Designing a minibinder against acetylglutamate kinase

The target is acetylglutamate kinase from Chromohalobacter salexigens, an enzyme of arginine biosynthesis. The site brings together helices near its N-terminus and a helix and loops near its C-terminus.

Target sequence: MSENARDPRLVVEILSEALPYIQRFSGKTVVVKYGGNAMTEDTLIDSFARDMVLMKEVGINPVVVHGGGPQIGELLERLNIESRFVGGMRVTDAETMDVVEMVLGGLVNKSIVNLINRSGGKAIGLTGKDGAQITARQLRVEHQTPEMTAPEIIDIGHVGEVEHIATDLIEMLAARDFIPVIAPIGVDAEGHSYNINADLVAGKVAEALGAEKLMLLTNVAGLMNAEGEVMTGLSTAQVDAMIGDGTIHGGMLPKIRCALEAVKGGVASSHIIDGRVPHATLLEIFTNAGVGTLITDTASDVSPED

Starting binder, 69 residues in three helices: MSREELRRELRRLQRQLMYAEDWEEFKRLAEEYYRTLKEFRESGPSELDKERFAAALAVLYMIFVIEHR

The predicted pose of the binder on its target:
């Protein structure tokens, strides 16, 4: 651009035309599941924090749910506590759960809180134990061989699933300009703590809040078809069909189920986005090119190119 | 160009703007985007579409400025 007044006038003109779209999100909740490479690479970490602050500044209520599996593993290793896995889930005895809680509720959670605060925001760190906001029950893992007359329940310890989300604490904090940062730990009626899958917690929190968007940051470009191409928009019916015929399988299936069930539960859209892209959340919200896969209730709510 | 062709062109330009490496490239792409957006507006799209494609450029500009400070 030249040094003349056209550059400033062009910027003002574009912002003036953009403002009505940005304002459509004012007062809306966006739940972001933060994990993977986005939590480990410095430039991505900084980009994420600035984006959360920006969302808040334009009237969006971001709610962050984070993971921390690698960080749990690192501390367990330093403490010489063996990690055991059943079906990809960490067996979590009481000693392991103490470590999980320290890492997720303290180390990882407060690192994210501090980062957002340093970027000019006002973050507050929570677990599901705060106000008993995430009620959990123990996750039951069934195992059955052809020789068995009934399935066997494998006890993997303090690993849970979400029973209920109470939203009053999150809503109160958001109304007072806080950005909630939630570690995926729940509690049962007896006071036992549970480690819960962060995608599942993010999905259930988004459902309970009636969120406009659920955004799941991943280490991949999005959901891919058989040709290896990213599918940019799908209806819940299309996703159901692709699960049923095996198109969607493997390691992404649990994440896609979380995204799918959130939309079925009333979230306006779910997004599986490439967290390796700087500013991925803003790009997905505000651009048509996007950086991932959008899931909505029906194909009629998703344009062929959006 | 038809409305749908203009929509596809705007999306293509958004992808190029996302990965622009310097101000000269960004400026060239943004000017092309703005010309295409004017034509798109004249094709009679919904108010939502007009607002959304304008917001995309604004956000892409803001991201570019942040990343190249």
């Amino acid at each position: 651009m030249s040094e003349n007044a056209r550059d400033p006038r062009l910027v003002v003109e574009i912002l003036s035309e953009a403002l009505p779209y940005i304002q459509r999100f004012s007062g809306k909740t966006v739940v972001v599941k933060y994990g993977g490479n986005a939590m480990t690479e410095d430039t991505l970490i900084d980009s994420f924090a600035r984006d959360m602050v920006l969302m808040k500044e334009v009237g969006i209520n971001p709610v962050v749910v984070h993971g921390g599996g690698p960080q749990i593993g690192e501390l367990l290793e330093r403490l010489n506590i063996e990690s055991r896995f059943v079906g990809g889930m960490r067996v979590t005895d009481a000693e392991t759960m103490d470590v999980v809680e320290m890492v997720l509720g303290g180390l990882v959670n407060k690192s994210i809180v501090n980062l957002i605060n340093r970027s000019g925001g006002k973050a507050i760190g929570l677990t599901g134990k705060d106000g008993a906001q995430i009620t959990a029950r123990q996750l039951r893992v069934e195992h059955q061989t052809p020789e068995m007359t009934a399935p066997e329940i494998i006890d993997i310890g303090h690993v849970g699933e979400v029973e209920h989300i109470a939203t009053d604490l999150i809503e109160m904090l958001a109304a007072r300009d806080f950005i909630p940062v939630i570690a995926p730990i729940g509690v049962d009626a007896e006071g036992h703590s549970y480690n819960i899958n962060a995608d599942l917690v993010a999905g259930k929190v988004a459902e309970a809040l009636g969120a406009e968007k659920l955004m799941l940051l991943t280490n991949v470009a999005g959901l891919m078809n058989a040709e290896g191409e990213v599918m940019t928009g799908l209806s819940t019916a299309q996703v159901d069909a692709m699960i049923g015929d095996g198109t969607i399988h493997g390691g992404m299936l649990p994440k896609i189920r979380c995204a799918l069930e959130a939309v079925k539960g009333g979230v306006a859209s779910s997004h599986i986005i490439d967290g390796r892209v700087p500013h991925a959340t803003l790009l997905e919200i505000f651009t048509n090119a996007g950086v991932g896969t959008l899931i909505t209730d029906t194909a009629s709510d998703v344009s062929p190119e959006d | 160009m038809s409305r749908e062709e203009l929509r596809r062109e705007l999306r293509r330009l958004q992808r190029q703007l996302m990965y622009a490496e310097d101000w000269e490239e960004f400026k060239r792409l943004a000017e092309e985007y703005y010309r295409t957006l004017k034509e798109f507006r004249e094709s009679g799209p919904s108010e939502l579409d007009k607002e959304r494609f304008a917001a995309a450029l604004a956000v892409l500009y803001m991201i570019f400025v942040i990343e190249h400070r």

All structures and outcomes here are a model's predictions, and none has been checked by experiment. Each round edits the incumbent, the best binder so far, and is judged against it.

Round 1, M18Y/Y34L/M62W, ranks better and becomes the incumbent. Binder Y18 keeps methionine's contact with target L283 and adds a hydrogen bond to the P278 backbone. Binder L34 gives up tyrosine's hydrogen bond to target E13 and its packing on L10 and I14, and rests against E13. The larger binder W62 still meets target L54. Extra aromatic surface may help, but no edit can be credited alone.

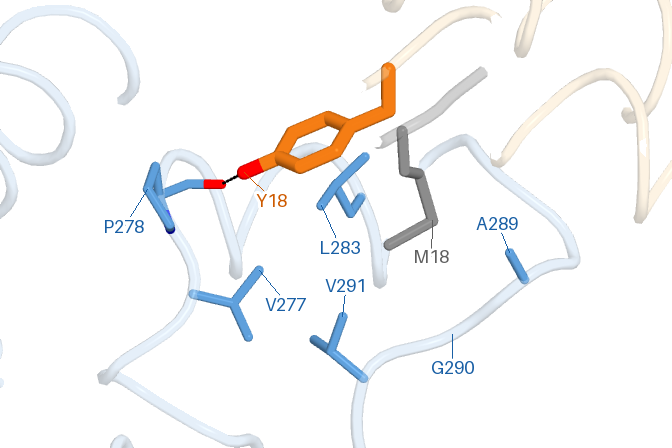
M18Y near target P278 and L283, with the old side chain gray, the new one orange and target residues blue. Only one of the repeated predictions is pictured each time, with dashes for its possible hydrogen bonds; some don't hold up in repeat predictions, and the text doesn't count them.

Round 2, S46D/W62M/I63E, is a far poorer predicted binder, and the model cannot place it reliably. Binder S46 had no lasting contact, and methionine at 62 was tolerated in the starting design. Suspicion therefore falls on I63E, which puts a charge where isoleucine lay against target H279 and L283.

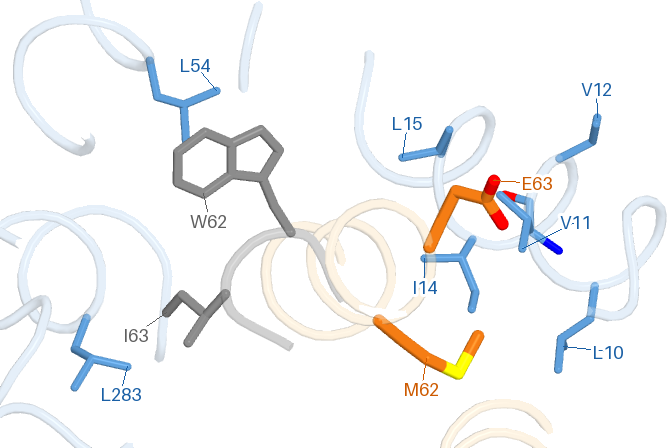
W62M and I63E laid onto the incumbent's pose, near target L15, L54 and L283.

Round 3, D49A/I66M, outperforms in silico and is carried forward. Binder A49 touches target D306, which an aspartate would tend to repel. Binder M66 keeps isoleucine's packing on target R50 and H279 and adds a hydrogen bond from its backbone to R50. Unedited binder I63 also reaches target L282.

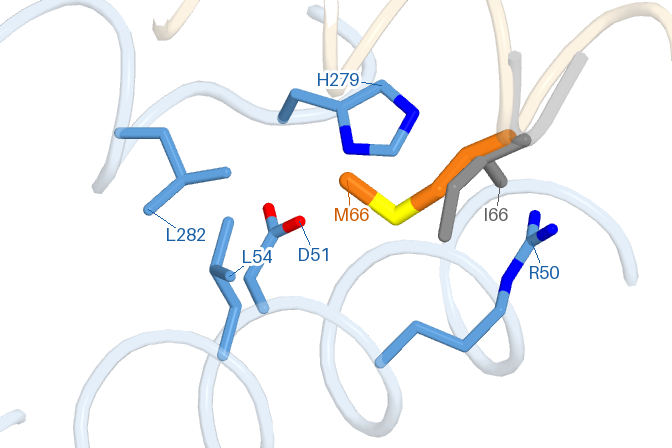
I66M near target R50 and H279.

Round 4, A30G/L60F, ranks far worse. Binder position 30 loses a faint contact with target I14, and glycine may loosen the second helix. Binder F60 adds target L283 to leucine's contact with T287, but binder A58 leaves target I14 and L15. The ring may shift the third helix.

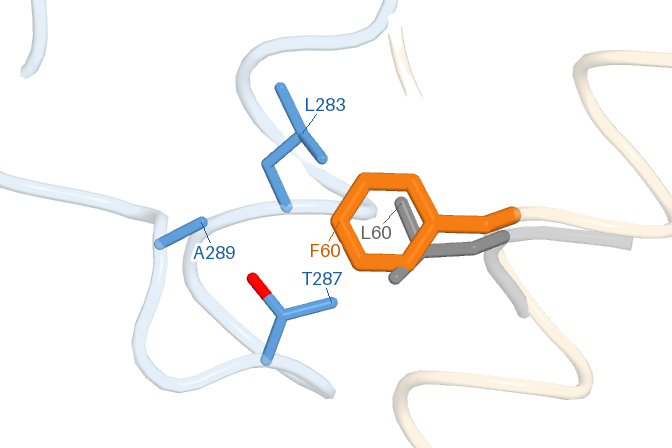
L60F near target L283 and T287.

Round 5, R52K/R69Q, is predicted to bind more tightly and becomes the incumbent. Binder K52 keeps arginine's packing on target Y21 and adds N288. Binder R69 sat near the positive target R50, so neutral glutamine plausibly relieves a repulsion. Binder A49 loses target D306, which suggests that contact is dispensable.

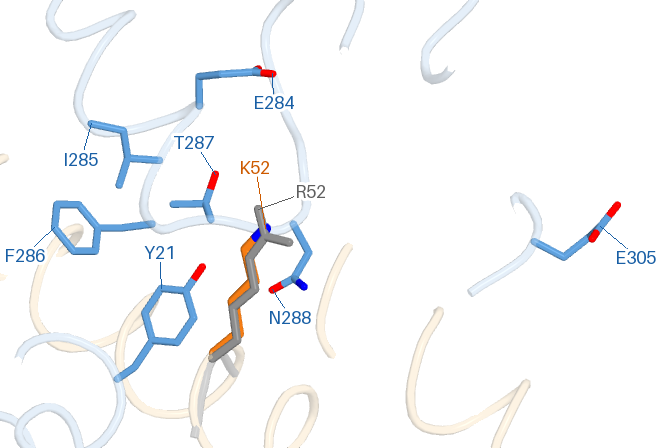
R52K near target Y21 and N288.

Round 6, A55G/E67D, underperforms in silico. The methyl group of binder A55 nestled against target A18 and Y21, which glycine only grazes. Binder D67 keeps glutamate's hydrogen bond to target H279 and gains a salt bridge to R50, perhaps too little to repay the lost packing.

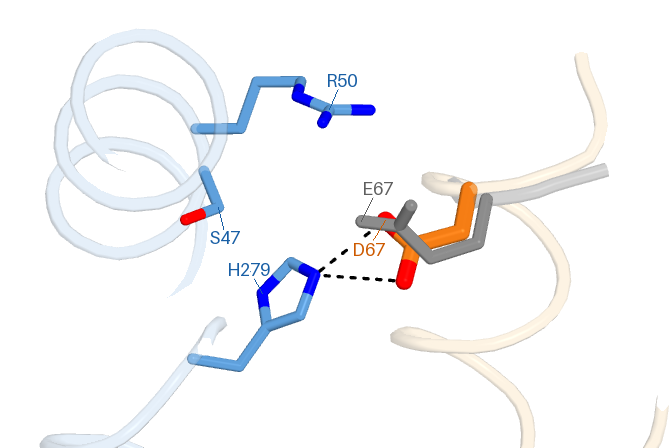
E67D near target R50 and H279.

Round 7, A55G/L60Y, is less likely to bind, by the model. Binder G55 again loosens its hold on target A18 and Y21. Binder Y60 presses on target L283 and T287, which the incumbent's leucine only brushes, and hydrogen-bonds to T287. The shared glycine is a suspect, though it is not isolated.

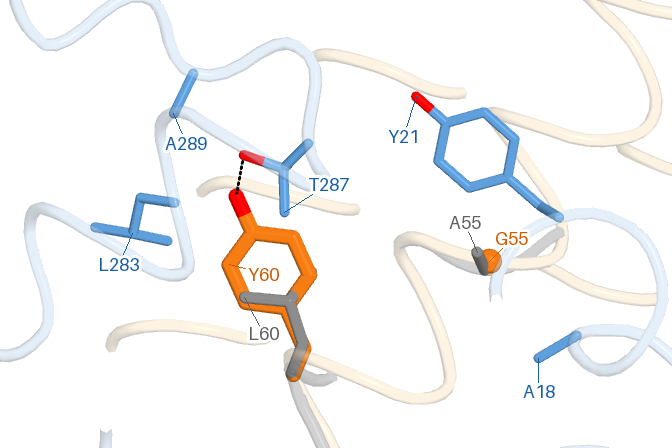
A55G and L60Y near target A18, Y21, L283 and T287.

Round 8, K38R/E67D, is predicted to bind more weakly. Binder R38 just reaches target E13, where lysine had no stable contact. Binder D67 again pairs with target R50 and hydrogen-bonds to H279, but no longer packs on that ring. Two setbacks with aspartate suggest that glutamate's extra length is useful.

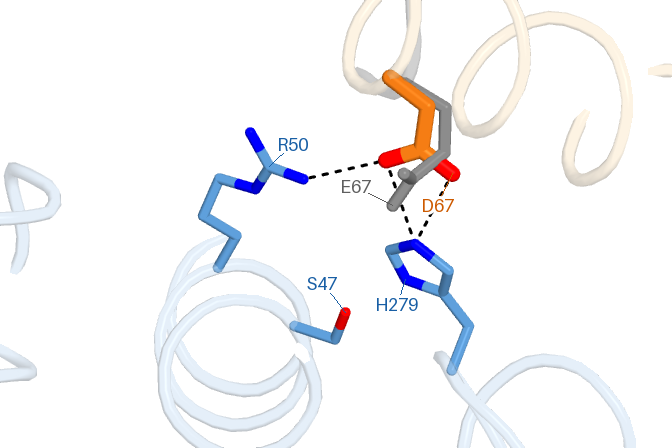
E67D near target S47, R50 and H279.

Round 9, Q14R/F26M, ranks far worse, with no dependable binding pose. Binder Q14 hydrogen-bonded to target N288 and the backbone of N288 and A289, a spot that may lack room for arginine. Binder F26 only skimmed target I14, but its ring may support the binder's own fold.

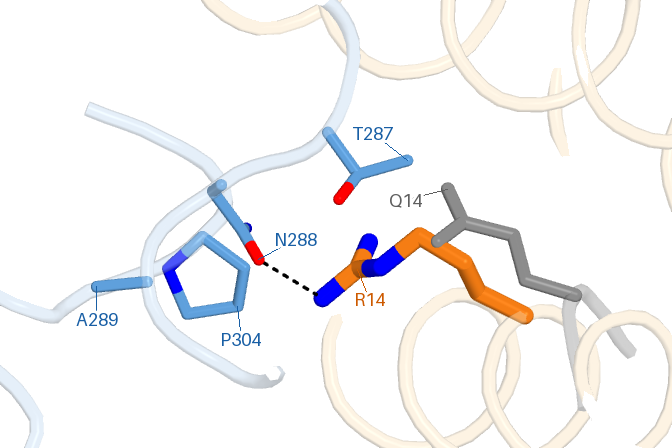
Q14R near target N288 and A289.

Round 10, L48W/V59L, is far less likely to bind, by the model, which settles on no clear pose. Binder L48 lay against target Y21 and R24, and binder V59 against target L282 and F286. Both replacements are hydrophobic but larger, so a poor fit is plausible.

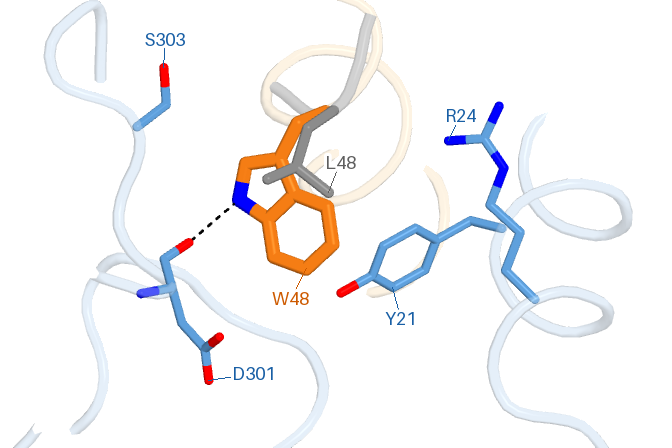
L48W near target Y21 and R24.

Round 11, F53Y/A55G/L60Y, ranks about level with the incumbent, which stays. Binder G55 and Y60 behave as in round 7, so F53Y appears to offset their cost. Binder Y53 rests on target N288 as phenylalanine did, while binder R11 gains a hydrogen bond to the N288 backbone, a possible indirect benefit.

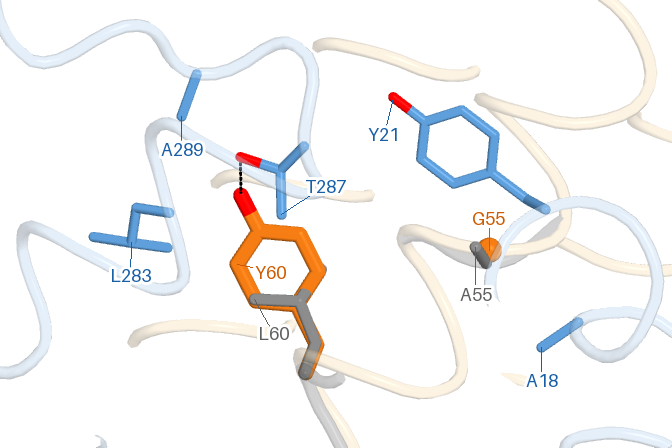
A55G and L60Y near target A18, Y21, L283 and T287.

Round 12, K38R/L48D/E51D, underperforms by a wide margin in silico. Binder R38 forms a salt bridge with target E13. Binder D48 trades leucine's packing on target Y21 and R24 for a salt bridge to R24, while the shortened binder residue 51 loses its own bridge to R24 and its contact with P20. Charge pairs seem a poor substitute for covering this patch.

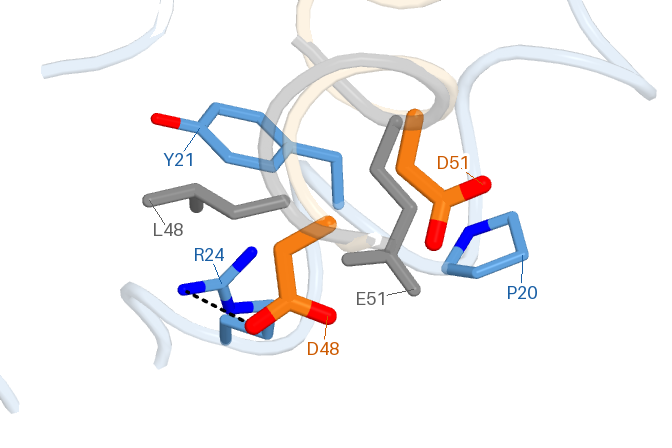
E51D and L48D near target P20, Y21 and R24.

Round 13, A56F/M66Q, is a much poorer predicted binder. Binder Q66 still lies against target R50 and H279 and hydrogen-bonds to R50. Binder F56 meets target T287 as alanine did, but binder Q14 loses its hold on target N288. The bulky ring may push that loop away.

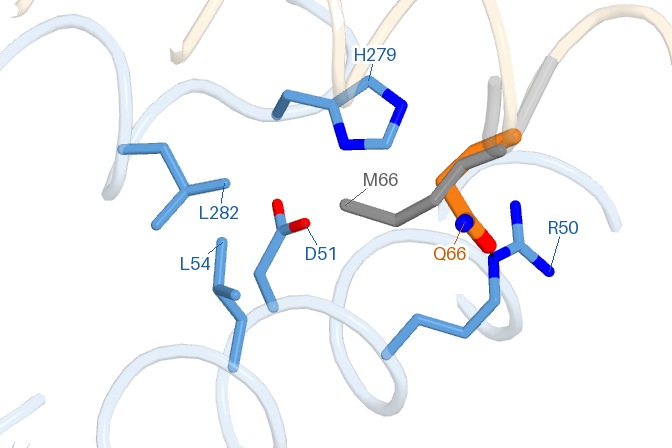
M66Q near target R50 and H279.

Round 14, R41F/V59A, ranks far worse and yields no trustworthy pose. Phenylalanine cannot replace the salt bridge from binder R41 to target E17, and alanine offers less than binder V59 to target L282 and F286. Together with round 10, this hints that valine is the size that fits, although both rounds carry a second edit.

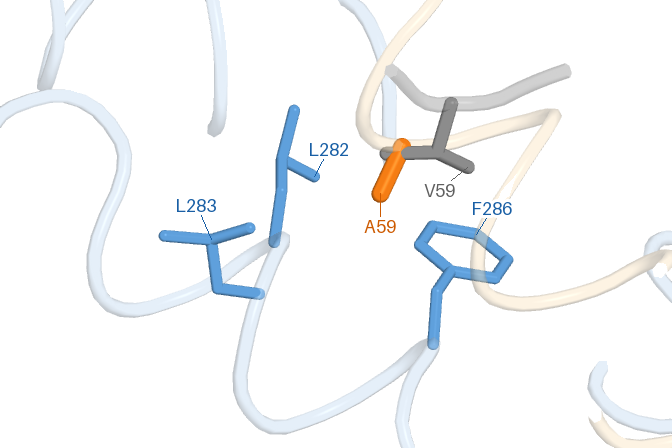
V59A near target L282 and F286.

Round 15, Q14N/L60Q, performs about the same in silico, and the incumbent stays. The shorter binder N14 gives up the hydrogen bonds to target N288 and A289 and only brushes T287. Binder Q60 touches target L283 and T287 as lightly as leucine. Binder A58 also leaves target I14 and L15, so neither its packing nor the Q14 bonds appear essential. The contacts do not explain why these losses cost so little.

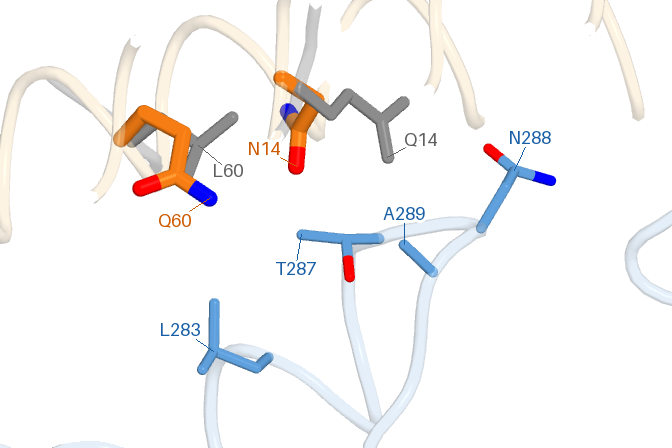
Q14N and L60Q near target L283, T287, N288 and A289.

Round 16, F53R/A56V, is predicted to bind more weakly. Binder R53 trades packing on target N288 for a hydrogen bond to the D306 backbone. Binder V56 still meets target T287, but binder Q14 leaves N288, as in round 13. Both enlargements of position 56 seem to disturb this loop, though the lost ring at 53 may also matter.

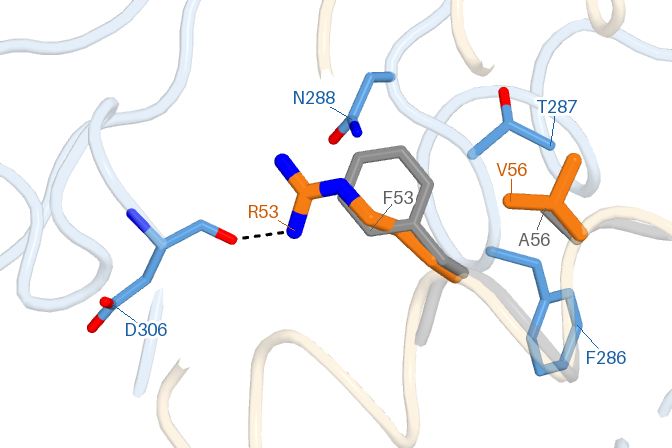
F53R and A56V near target T287, N288 and D306.

The best design is the incumbent from round 5. It carries M18Y/Y34L/D49A/R52K/M62W/I66M/R69Q and ranks far better than the start, with an interface the model is confident in.

Final sequence: MSREELRRELRRLQRQLYYAEDWEEFKRLAEEYLRTLKEFRESGPSELAKEKFAAALAVLYWIFVMEHQ

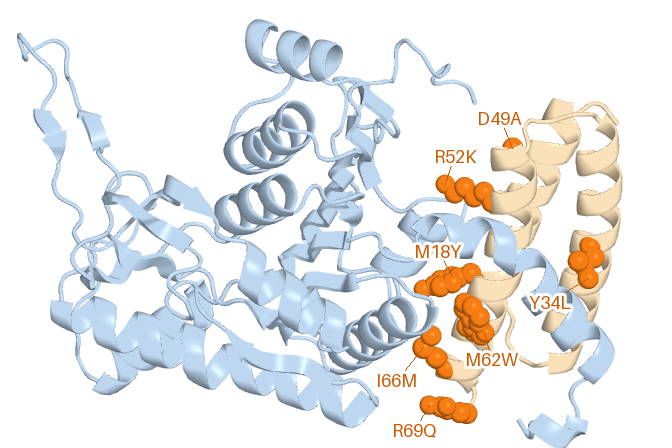
The final complex, with the target pale blue, the binder pale orange and side chains that differ from the start as orange spheres.

The predictions favor a binder whose third helix fits closely into the site's hydrophobic surface. Small binder residues suit the tight spots: A55 against target A18 and Y21, A56 against T287, and V59 against L282 and F286. Larger hydrophobic residues cover the rest: binder L48 on target Y21, I63 on H279 and L283, M66 on R50 and H279, and W62 among L15, I22, L54 and V58. Aromatic rings suit binder position 18, by target P278 and L283, and position 53, by N288.

Around this core, the model favors long charged side chains: binder R41 for target E17, E51 for R24, E67 for H279, and K52 lying along Y21 and N288. Neutral residues are preferred at binder 49 and 69, near target D306 and R50. Since edits came in groups, the cautions are inferences: avoid acids at binder 48 and 63, shorter acids at 51 and 67, glycine in the helices, extra bulk at 14 and 56, and resizing 59. A new salt bridge is not expected to repay lost packing.